# Antibody Fv mutations against an Archangium DUF2188 domain-containing protein

Target, the DUF2188 domain-containing protein from Archangium (possibly a single domain of it): MSLAIRKESELREVEEATGRRWVIVAADGKGWYVRLEGRRGLDRFPNVTQAIHRGRRLAHQHKPSGLVVRYTDGEEEESCYEPAVSP

Starting Fv, numbered sequentially along each chain: VH: EVQLVQSGAEVKKPGSSVKVSCKASGGSFSDYLFSWVRQAPGQGLEWMGGIIFGLGETNYAQKFQGRVTITADESTSTAYMELSSLRSEDTAVYYCARQNVGSDNDNDNVVSWGQGTLVTVSS VL: NFMLTQPHSVSESPGKTVTISCTRSSGSIGRYDLYWYQQRPGSAPTTVIYRDKKRGSGVPDRFSGSIDSSSNSASLTISGLKTEDEADYYCQSLLSIKSGWVFGGGTKLTVL

This is the structural model for those sequences.
């Protein structure tokens, strides 16, 4: 499933439809942050590499999950993580 | 500061496999990325794949998918790269490289390199 | 997918300044952290610049890194060239959020 950059309320709607938890990685004026949908607070990092890795770690821990990275150039990347038990 | 020590040079026949090891001394922090990079004689650096300790997640360059297997033994801080179905074109120096991707410290993202392992595939 | 393009070779005299470029073919050069490695003949690479501009351990301040968004490129600048700087230089970036590395083709620096 592909998910464009969206507001928080839209991501919650996608989670409810798919049962998938989302991790958001993005930058703001304070640097990079990582947020797991449904969890309070943000993890903050000085660079994109650390933020992406934390996001991947959270996504791995909360399968089925997705990771969305919003880059400062306006581009977005997405990856989905599935449970080890496959059909 | 961190030293990566690789296994010794190997001479292999076409069609066989090679397994190279890379042991990190010092530090047992989780979330290290170990990358394997090779360099054929007179050529540039070529990324083959990597593994993240802590997660066990692997990623392989498309060129090597199906021939390369990267594993880790966290108890010994050692990464392994196995390349199968060797050809003469696989003659190269194989490097491991390590990056601490889980640190909150801005200065910890430096990439450290192993000394290299020459693999010669003789026909 | 994208490529990082470097000049094949550059040369300059001792004491002078040289700049090695690394141009990203698609997507912003600033999307991922940019690294520079030095490789002397017969030796393993060593990190010269990490995260665009930060110098590796023991790297003299005459080495500097920069990013130019308008040309979509990174640059390694070496001032006060010494004969010991003669080496191959590679830029490197992250390939995607799934990790993976992309190297530039490498630049042979000759100090005449």
């Amino acid at each position: 499933m592909s998910l464009a950059i969206r507001k928080e309320s839209e991501l919650r709607e996608v989670e409810e439809a798919t049962g998938r938890r989302w991790v958001i990685v993005a930058a703001d004026g304070k640097g990079w942050y990582v947020r797991l949908e449904g969890r309070r607070g943000l993890d903050r990092f000085p660079n994109v590499t650390q933020a992406i890795h934390r996001g991947r770690r959270l996504a791995h821990q909360h399968k089925p999950s997705g990771l969305v990275v919003r880059y400062t150039d306006g581009e977005e990347e997405e990856s989905c993580y599935e449970p080890a038990v496959s059909p | 500061e961190v030293q990566l020590v690789q296994s010794g040079a190997e001479v292999k026949k076409p069609g066989s496999s090679v397994k190279v090891s890379c042991k990190a001394s010092g530090g047992s922090f989780s979330d290290y990325l170990f990358s394997w990079v090779r360099q054929a004689p007179g050529q540039g650096l070529e990324w083959m794949g990597g593994i993240i300790f802590g997660l066990g997640e692997t990623n392989y360059a498309q060129k090597f998918q199906g021939r390369v297997t990267i594993t880790a033994d966290e108890s010994t801080s050692t990464a392994y790269m196995e390349l199968s179905s060797l050809r003469s074109e696989d003659t190269a120096v194989y490097y491991c490289a390590r990056q601490n991707v889980g640190s909150d410290n801005d200065n910890d993202n430096v990439v450290s390199w192993g000394q290299g392992t020459l693999v010669t595939v003789s026909s | 997918n994208f490529m990082l393009t470097q000049p094949h070779s550059v040369s300059e005299s001792p004491g002078k300044t040289v700049t090695i470029s690394c141009t990203r073919s698609s997507g912003s050069i600033g999307r991922y952290d940019l690294y520079w490695y030095q490789q002397r003949p017969g030796s393993a690479p060593t990190t010269v610049i990490y995260r665009d501009k930060k110098r590796g351990s023991g790297v003299p301040d005459r080495f500097s890194g920069s990013i130019d968004s308008s040309s979509n490129s990174a640059s390694l600048t070496i001032s006060g060239l010494k004969t010991e700087d003669e080496a191959d230089y590679y830029c490197q970036s992250l390939l995607s959020i799934k990790s993976g590395w992309v190297f530039g083709g490498g630049t042979k620096l000759t100090v005449l």

All structures and binding outcomes described here were predicted by computation, and none was measured in an assay.

## Trial 1: light-chain Gly56Pro

Light-chain Gly56Pro, in CDR-L2, was predicted to strengthen binding. The starting Fv could not be placed reliably on the target, and in the variant the proline made no consistent contact, so contacts did not explain the gain. Proline restricts the backbone far more than glycine does and may have steadied the loop. The variant became the parent sequence, the baseline for further mutations.

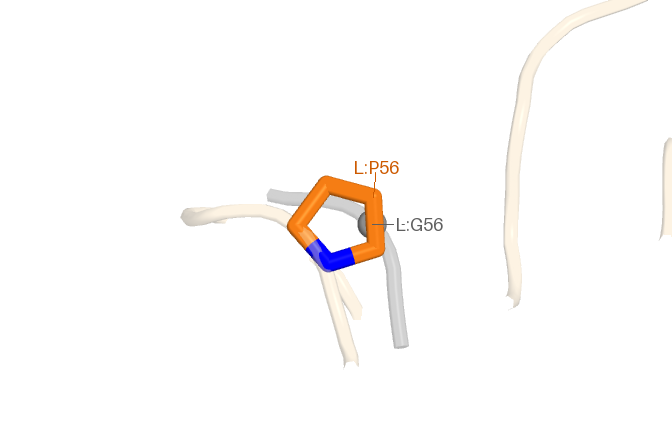
Light-chain Gly56Pro, with no target residue near enough to draw; close-ups show the old side chain in gray, the new one in orange and target residues in blue. Dashes in these pictures mark polar contacts in a single prediction; some don't hold up in repeat predictions, and the text doesn't count them.

## Trial 2: light-chain Ser99Pro

Predicted affinity rose sharply with light-chain Ser99Pro in CDR-L3. The serine had made no consistent contact, and the proline only grazed target Arg56, but the surrounding interface shifted. Heavy-chain Glu57 gave up a salt bridge with target Arg56 and settled against target Tyr81, while light-chain Tyr32 gained a hydrogen bond to target Tyr71. Light-chain Lys98 lost its contacts with target Glu78 and Ser79. The proline probably acted by shaping the loop, and it was carried forward.

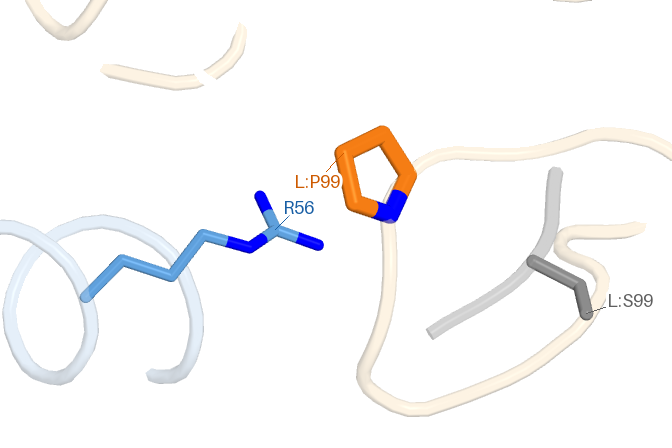
Light-chain Ser99Pro beside target Arg56, with the old binder laid onto the new pose.

## Trial 3: heavy-chain Ser103Pro

Heavy-chain Ser103Pro, in CDR-H3, left predicted binding about the same. The serine's backbone had hydrogen-bonded to target Gln50, which the proline only brushed. The backbone of neighboring heavy-chain Gly102 picked up a bond to that glutamine, possibly compensating, although heavy-chain Asp31 lost its packing against target His53. The parent sequence was retained.

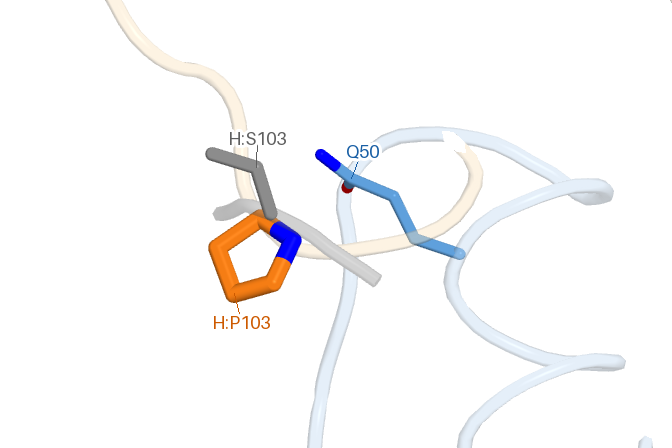
Heavy-chain Ser103Pro beside target Gln50.

## Trial 4: heavy-chain Asp104Pro

At the next CDR-H3 position, heavy-chain Asp104Pro was predicted to be harmless but no help. The aspartate had lightly touched target Phe45 and Gln50, and the proline kept only the touch on Gln50. The acidic side chain apparently contributed little. The mutation was not kept.

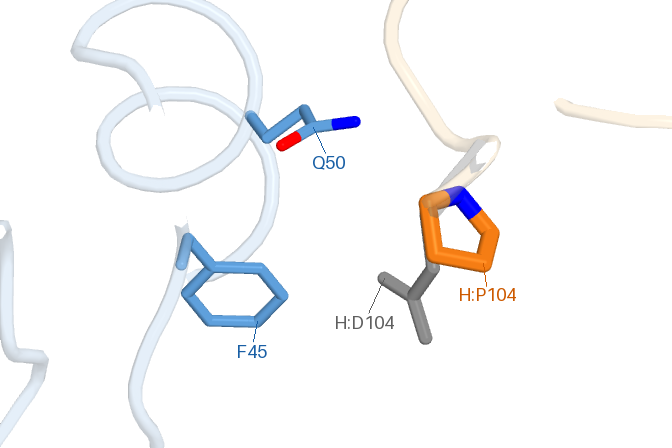
Heavy-chain Asp104Pro with target Phe45 and Gln50.

## Trial 5: light-chain Arg51Leu

Light-chain Arg51Leu, in CDR-L2, ranked level with the parent sequence and was set aside. Leucine rested against target Asn47 as arginine had, suggesting that this contact did not need a positive charge. Heavy-chain Asp106 gained a hydrogen bond to the same asparagine, while heavy-chain Val101 lost its packing against target Thr49.

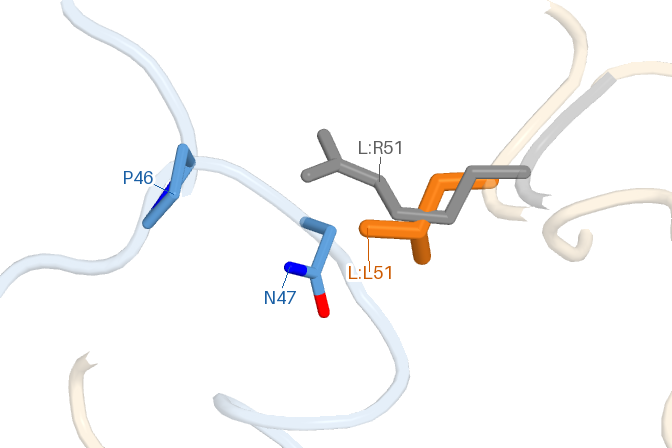
Light-chain Arg51Leu with target Pro46 and Asn47.

## Trial 6: light-chain Arg51His

Predicted affinity hardly moved with light-chain Arg51His. Histidine preserved the packing against target Asn47 and added a hydrogen bond to it. In CDR-H3, heavy-chain Asp104 formed a salt bridge with target Arg54, heavy-chain Asp106 bonded to target Asn47, and heavy-chain Asn109 met target Gln50. However, heavy-chain Glu57 lost its hold on target Tyr81, as did heavy-chain Val101 on target Thr49. Gains and losses may have canceled, and the parent sequence kept its arginine.

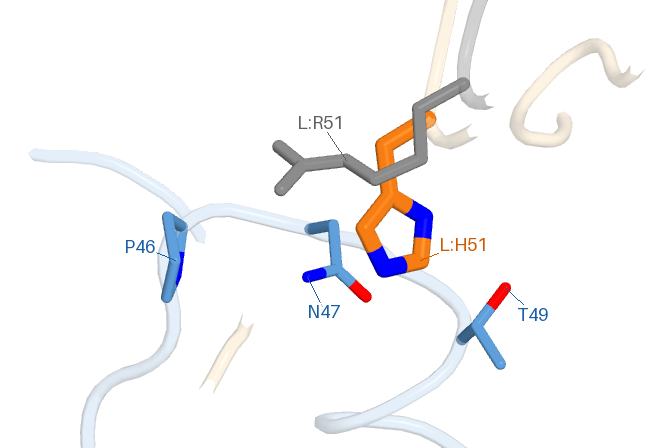
Light-chain Arg51His with target Pro46, Asn47 and Thr49.

## Trial 7: light-chain Ser28Thr

Light-chain Ser28Thr, in CDR-L1, was predicted to be neutral and was not adopted. The serine had lain against Asp73, in a target loop, and made a backbone hydrogen bond to it. Threonine, another small hydroxyl-bearing residue, also packed and hydrogen-bonded there. The backbone bond from heavy-chain Ser103 to target Gln50 disappeared at no evident cost.

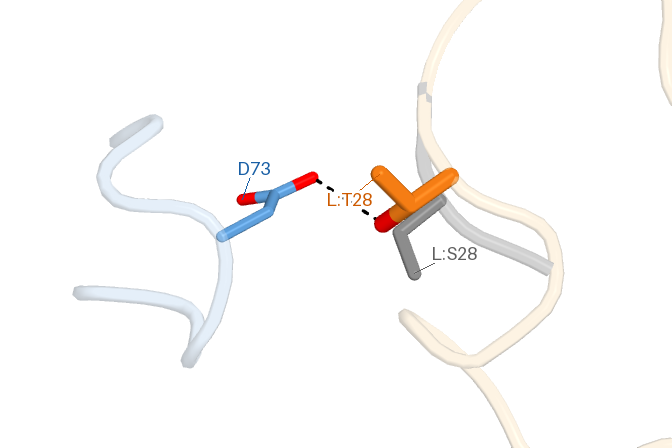
Light-chain Ser28Thr beside target Asp73.

## Trial 8: light-chain Gly27Asn

With light-chain Gly27Asn, also in CDR-L1, predicted binding was essentially unchanged. Glycine had skimmed target Asp73, and asparagine reached target Glu75 as well, but both contacts were faint. The added amide formed no hydrogen bond with the target, which may be why it made no difference. The glycine stayed.

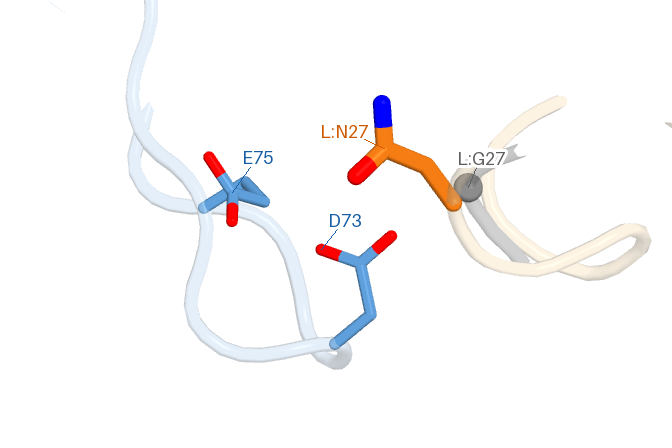
Light-chain Gly27Asn with target Asp73 and Glu75.

## Trial 9: heavy-chain Val101His

Heavy-chain Val101His, in CDR-H3, was predicted to weaken binding and was rejected. Valine had sat against target Thr49 and His53, a helical turn apart, whereas histidine kept only His53. Nearby, heavy-chain Asp31 switched to a backbone hydrogen bond with target His53, and heavy-chain Gly102 gained one with target Gln50. Light-chain Tyr32 lost its bond to target Tyr71. A larger, more polar ring probably fitted this helix face less well than compact, nonpolar valine.

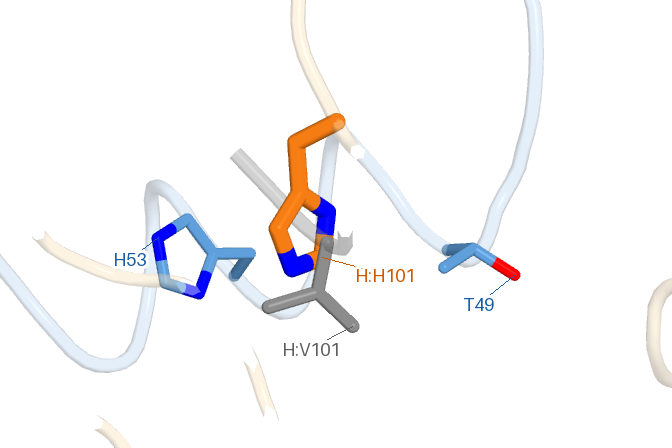
Heavy-chain Val101His with target Thr49 and His53.

## Trial 10: heavy-chain Asn105Asp

Heavy-chain Asn105Asp made no appreciable difference to predicted affinity. This CDR-H3 asparagine had been in marginal contact with target Gln50, and the aspartate had no lasting partner on the target. The new charge seemed too peripheral to matter, and the parent sequence stood.

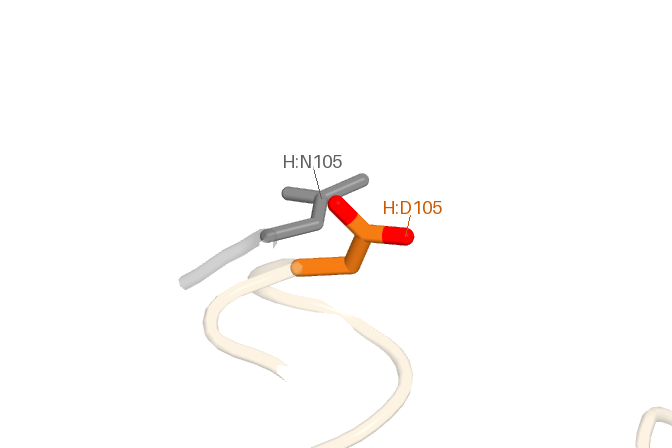
Heavy-chain Asn105Asp, with no target residue near enough to draw.

## Trial 11: light-chain Ser96Arg

Predicted affinity fell steeply with light-chain Ser96Arg in CDR-L3. Serine had only brushed target Arg56 and Glu77, while arginine lay against target Tyr71 and Glu77 and formed a salt bridge with target Glu75. However, light-chain Ser28 lost both its backbone bond and its packing with target Asp73, and heavy-chain Val101 came away from target Thr49. The charge suited this acidic patch, but the long side chain may have pushed other parts of the interface out of place. The mutation was discarded.

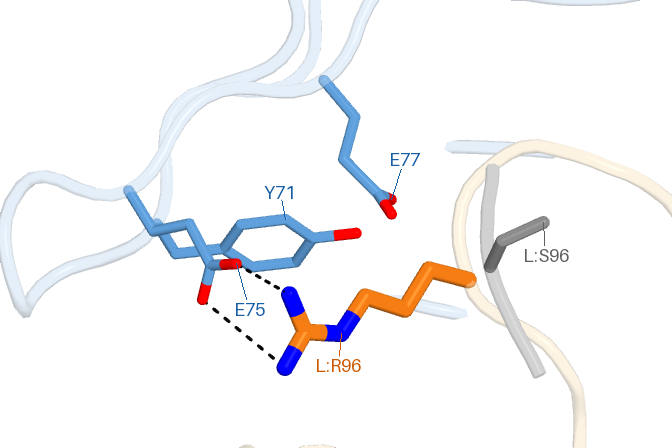
Light-chain Ser96Arg with target Tyr71, Glu75 and Glu77.

## Trial 12: light-chain Asp33His

Light-chain Asp33His, in CDR-L1, ranked better than the parent sequence. The aspartate's hydrogen bond to target Thr49 gave way to histidine packing against target Asn47, a contact that light-chain Arg51 relinquished. Light-chain Tyr32 lost a hydrogen bond to target Glu77 but settled against target Val48, and light-chain Leu94 met target Thr49. Closer packing around the start of this target helix may have outweighed the lost bonds. The mutation joined the two prolines in the parent sequence.

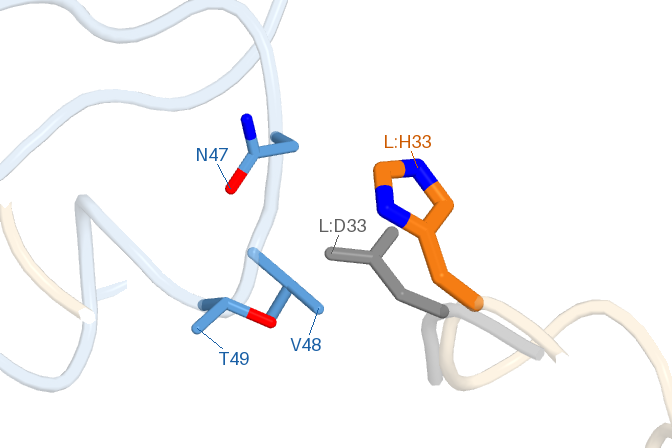
Light-chain Asp33His with target Asn47, Val48 and Thr49.

## Trial 13: heavy-chain Val101Asn

Predicted binding was far weaker with heavy-chain Val101Asn. Valine had covered target Thr49 and His53, but the variant could not be positioned reliably, so its contacts were unknown. Because asparagine is polar and not much larger than valine, this result and the earlier histidine together suggested a need for a nonpolar side chain. Valine was retained.

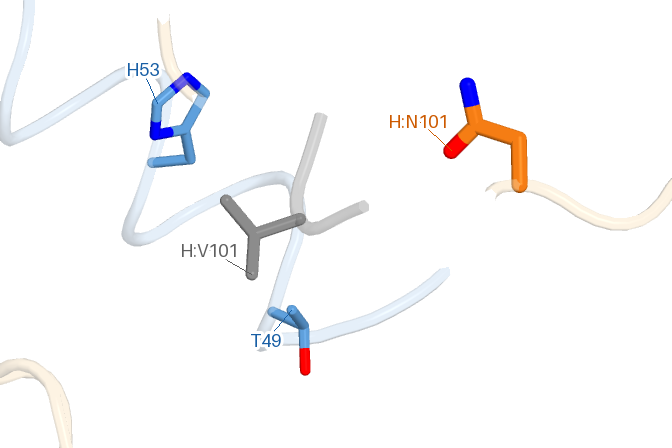
Heavy-chain Val101Asn with target Thr49 and His53, the variant laid onto the earlier design's pose.

## Trial 14: light-chain Pro99Ser

Light-chain Pro99Ser, a return to the starting residue, ranked far worse and was not kept. The proline's slight touch on target Arg56 vanished, and light-chain Leu94 lost its packing against target Thr49. These changes seemed small for so large an effect, which again pointed to a role for proline in holding the shape of CDR-L3.

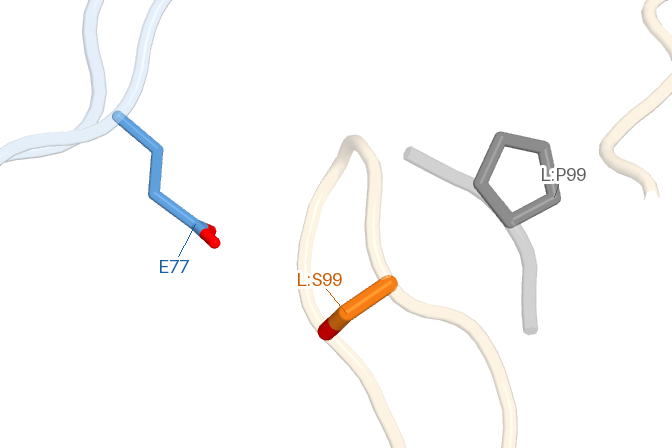
Light-chain Pro99Ser with target Glu77, the old binder laid onto the new pose.

## Trial 15: light-chain Pro99Asp

Light-chain Pro99Asp was predicted to be very harmful. In principle an aspartate could pair with target Arg56, which the proline had grazed, but the variant yielded no dependable pose in which to examine contacts. A complementary charge apparently could not substitute for proline's backbone constraint. The parent sequence was unchanged.

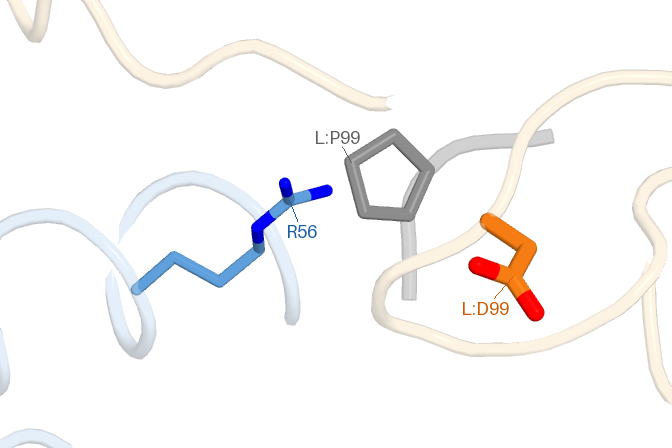
Light-chain Pro99Asp beside target Arg56.

## Trial 16: light-chain Pro99Trp

Light-chain Pro99Trp caused a large fall in predicted affinity. Tryptophan made fuller contact with target Arg56 than proline had, and light-chain Tyr32 and Arg51 regained contacts with target Glu77 and Asn47, respectively. Meanwhile, heavy-chain Leu55 lost its packing with target His60, and heavy-chain Glu57 parted from target Tyr81. With small, acidic and aromatic replacements all ranking far worse, proline's backbone geometry was the likeliest source of its advantage. It stayed in the parent sequence.

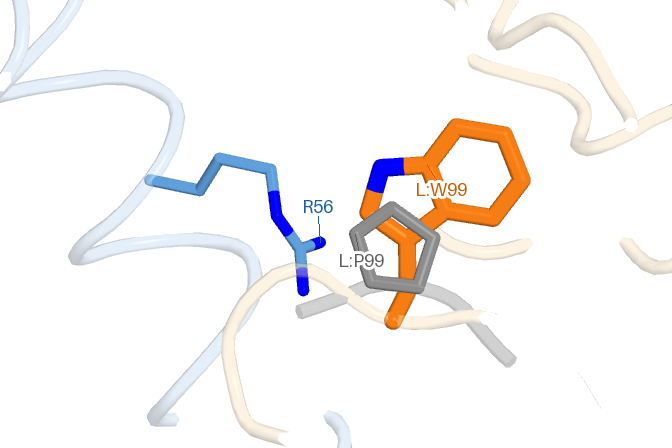
Light-chain Pro99Trp beside target Arg56.

## Trial 17: light-chain Ser28Tyr

Predicted binding held steady with light-chain Ser28Tyr. Tyrosine kept both the backbone hydrogen bond and the packing with target Asp73. As serine, threonine and tyrosine were all tolerated, backbone placement probably mattered more here than side-chain size. The mutation was not carried forward.

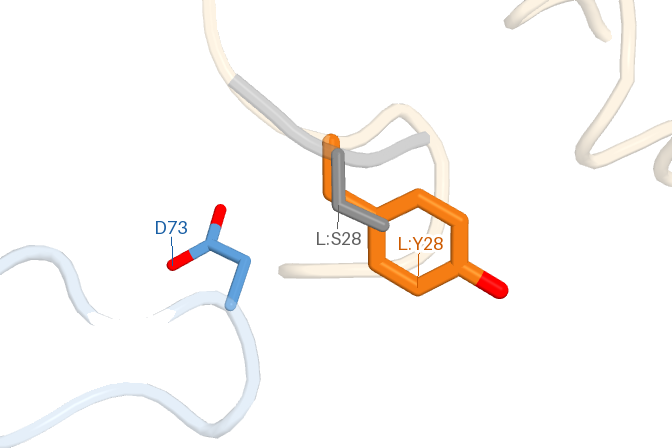
Light-chain Ser28Tyr beside target Asp73.

## Trial 18: heavy-chain Leu55Glu

Heavy-chain Leu55Glu, in CDR-H2, was predicted to weaken binding greatly. Leucine had nestled against Arg56, Arg57 and His60 on the target helix, whereas glutamate only skimmed these and target His53. Heavy-chain Glu57 left target Tyr81 and leaned on target His60, and light-chain Tyr32 traded packing with target Val48 for a bond to target Glu77. Despite its positive charge, this patch seemed to favor a hydrophobic partner, perhaps because arginine stems and histidine rings offer surfaces for packing. Leucine was retained.

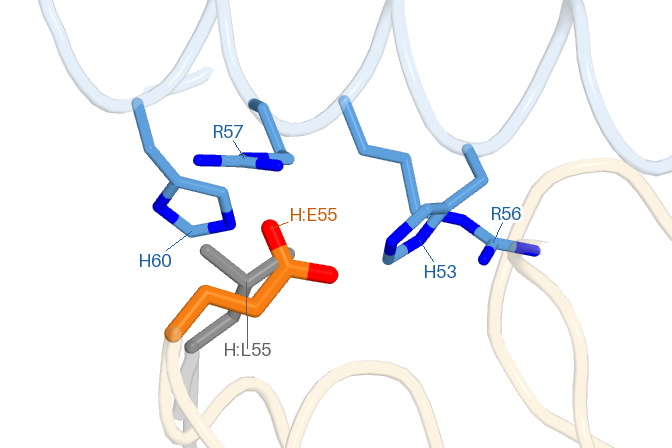
Heavy-chain Leu55Glu with target His53, Arg56, Arg57 and His60.

## Final design: light-chain Asp33His/Gly56Pro/Ser99Pro

The best design overall came from trial 12 and carried light-chain Asp33His/Gly56Pro/Ser99Pro. It ranked far better than the starting Fv, and its interface was predicted with confidence.

Final sequence: VH: EVQLVQSGAEVKKPGSSVKVSCKASGGSFSDYLFSWVRQAPGQGLEWMGGIIFGLGETNYAQKFQGRVTITADESTSTAYMELSSLRSEDTAVYYCARQNVGSDNDNDNVVSWGQGTLVTVSS VL: NFMLTQPHSVSESPGKTVTISCTRSSGSIGRYHLYWYQQRPGSAPTTVIYRDKKRPSGVPDRFSGSIDSSSNSASLTISGLKTEDEADYYCQSLLSIKPGWVFGGGTKLTVL

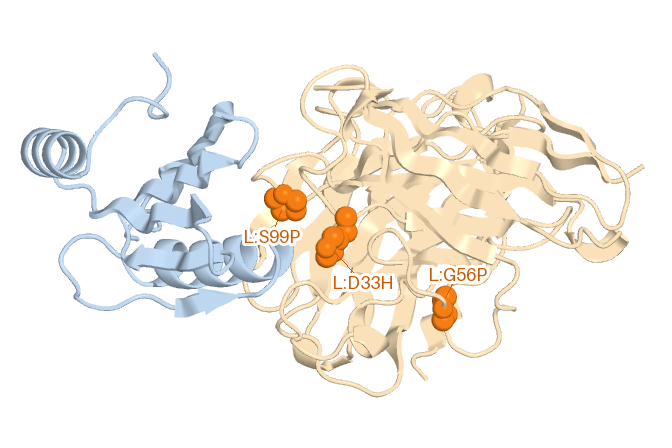
The whole final complex, with the target in pale blue, the binder in pale orange and the side chains of light-chain Asp33His/Gly56Pro/Ser99Pro as orange spheres.

## What the predictions favored against this target

In the final model, the heavy chain lay mainly along the target helix. The predictions favored aliphatic side chains there: heavy-chain Val101 against target Thr49 and His53, and heavy-chain Leu55 against target Arg56, Arg57 and His60. Around them, heavy-chain Ile52 met target Arg56, heavy-chain Asp31 hydrogen-bonded to target His53, and heavy-chain Glu57 bonded to target His60 and Tyr81.

The light chain covered the target's strands and adjoining loop. Light-chain Ile97 lay across target Leu67, Val69 and Glu77 through Ser79, with backbone bonds to target Arg56 and Glu77. Light-chain Arg31 formed a salt bridge with target Asp73, and light-chain Tyr32 engaged target Val48 and Tyr71. These residues, like heavy-chain Asp31, Ile52 and Glu57, were never mutated, so their importance was inferred from modelled contacts alone.

Among the light-chain positions that were varied, the predictions strongly favored proline at 99 and small serine over arginine at 96. They also preferred proline to glycine at 56 and histidine to aspartate at 33. The mutations tried at light-chain 27, 28 and 51 and heavy-chain 103 to 105 were neutral, including the prolines in CDR-H3, so proline's benefit depended on its site.

The predictions argued against polar or charged replacements for heavy-chain Leu55 and Val101, against giving up light-chain Pro99, and against bulky CDR-L3 side chains that gained local contacts while others were lost across the interface.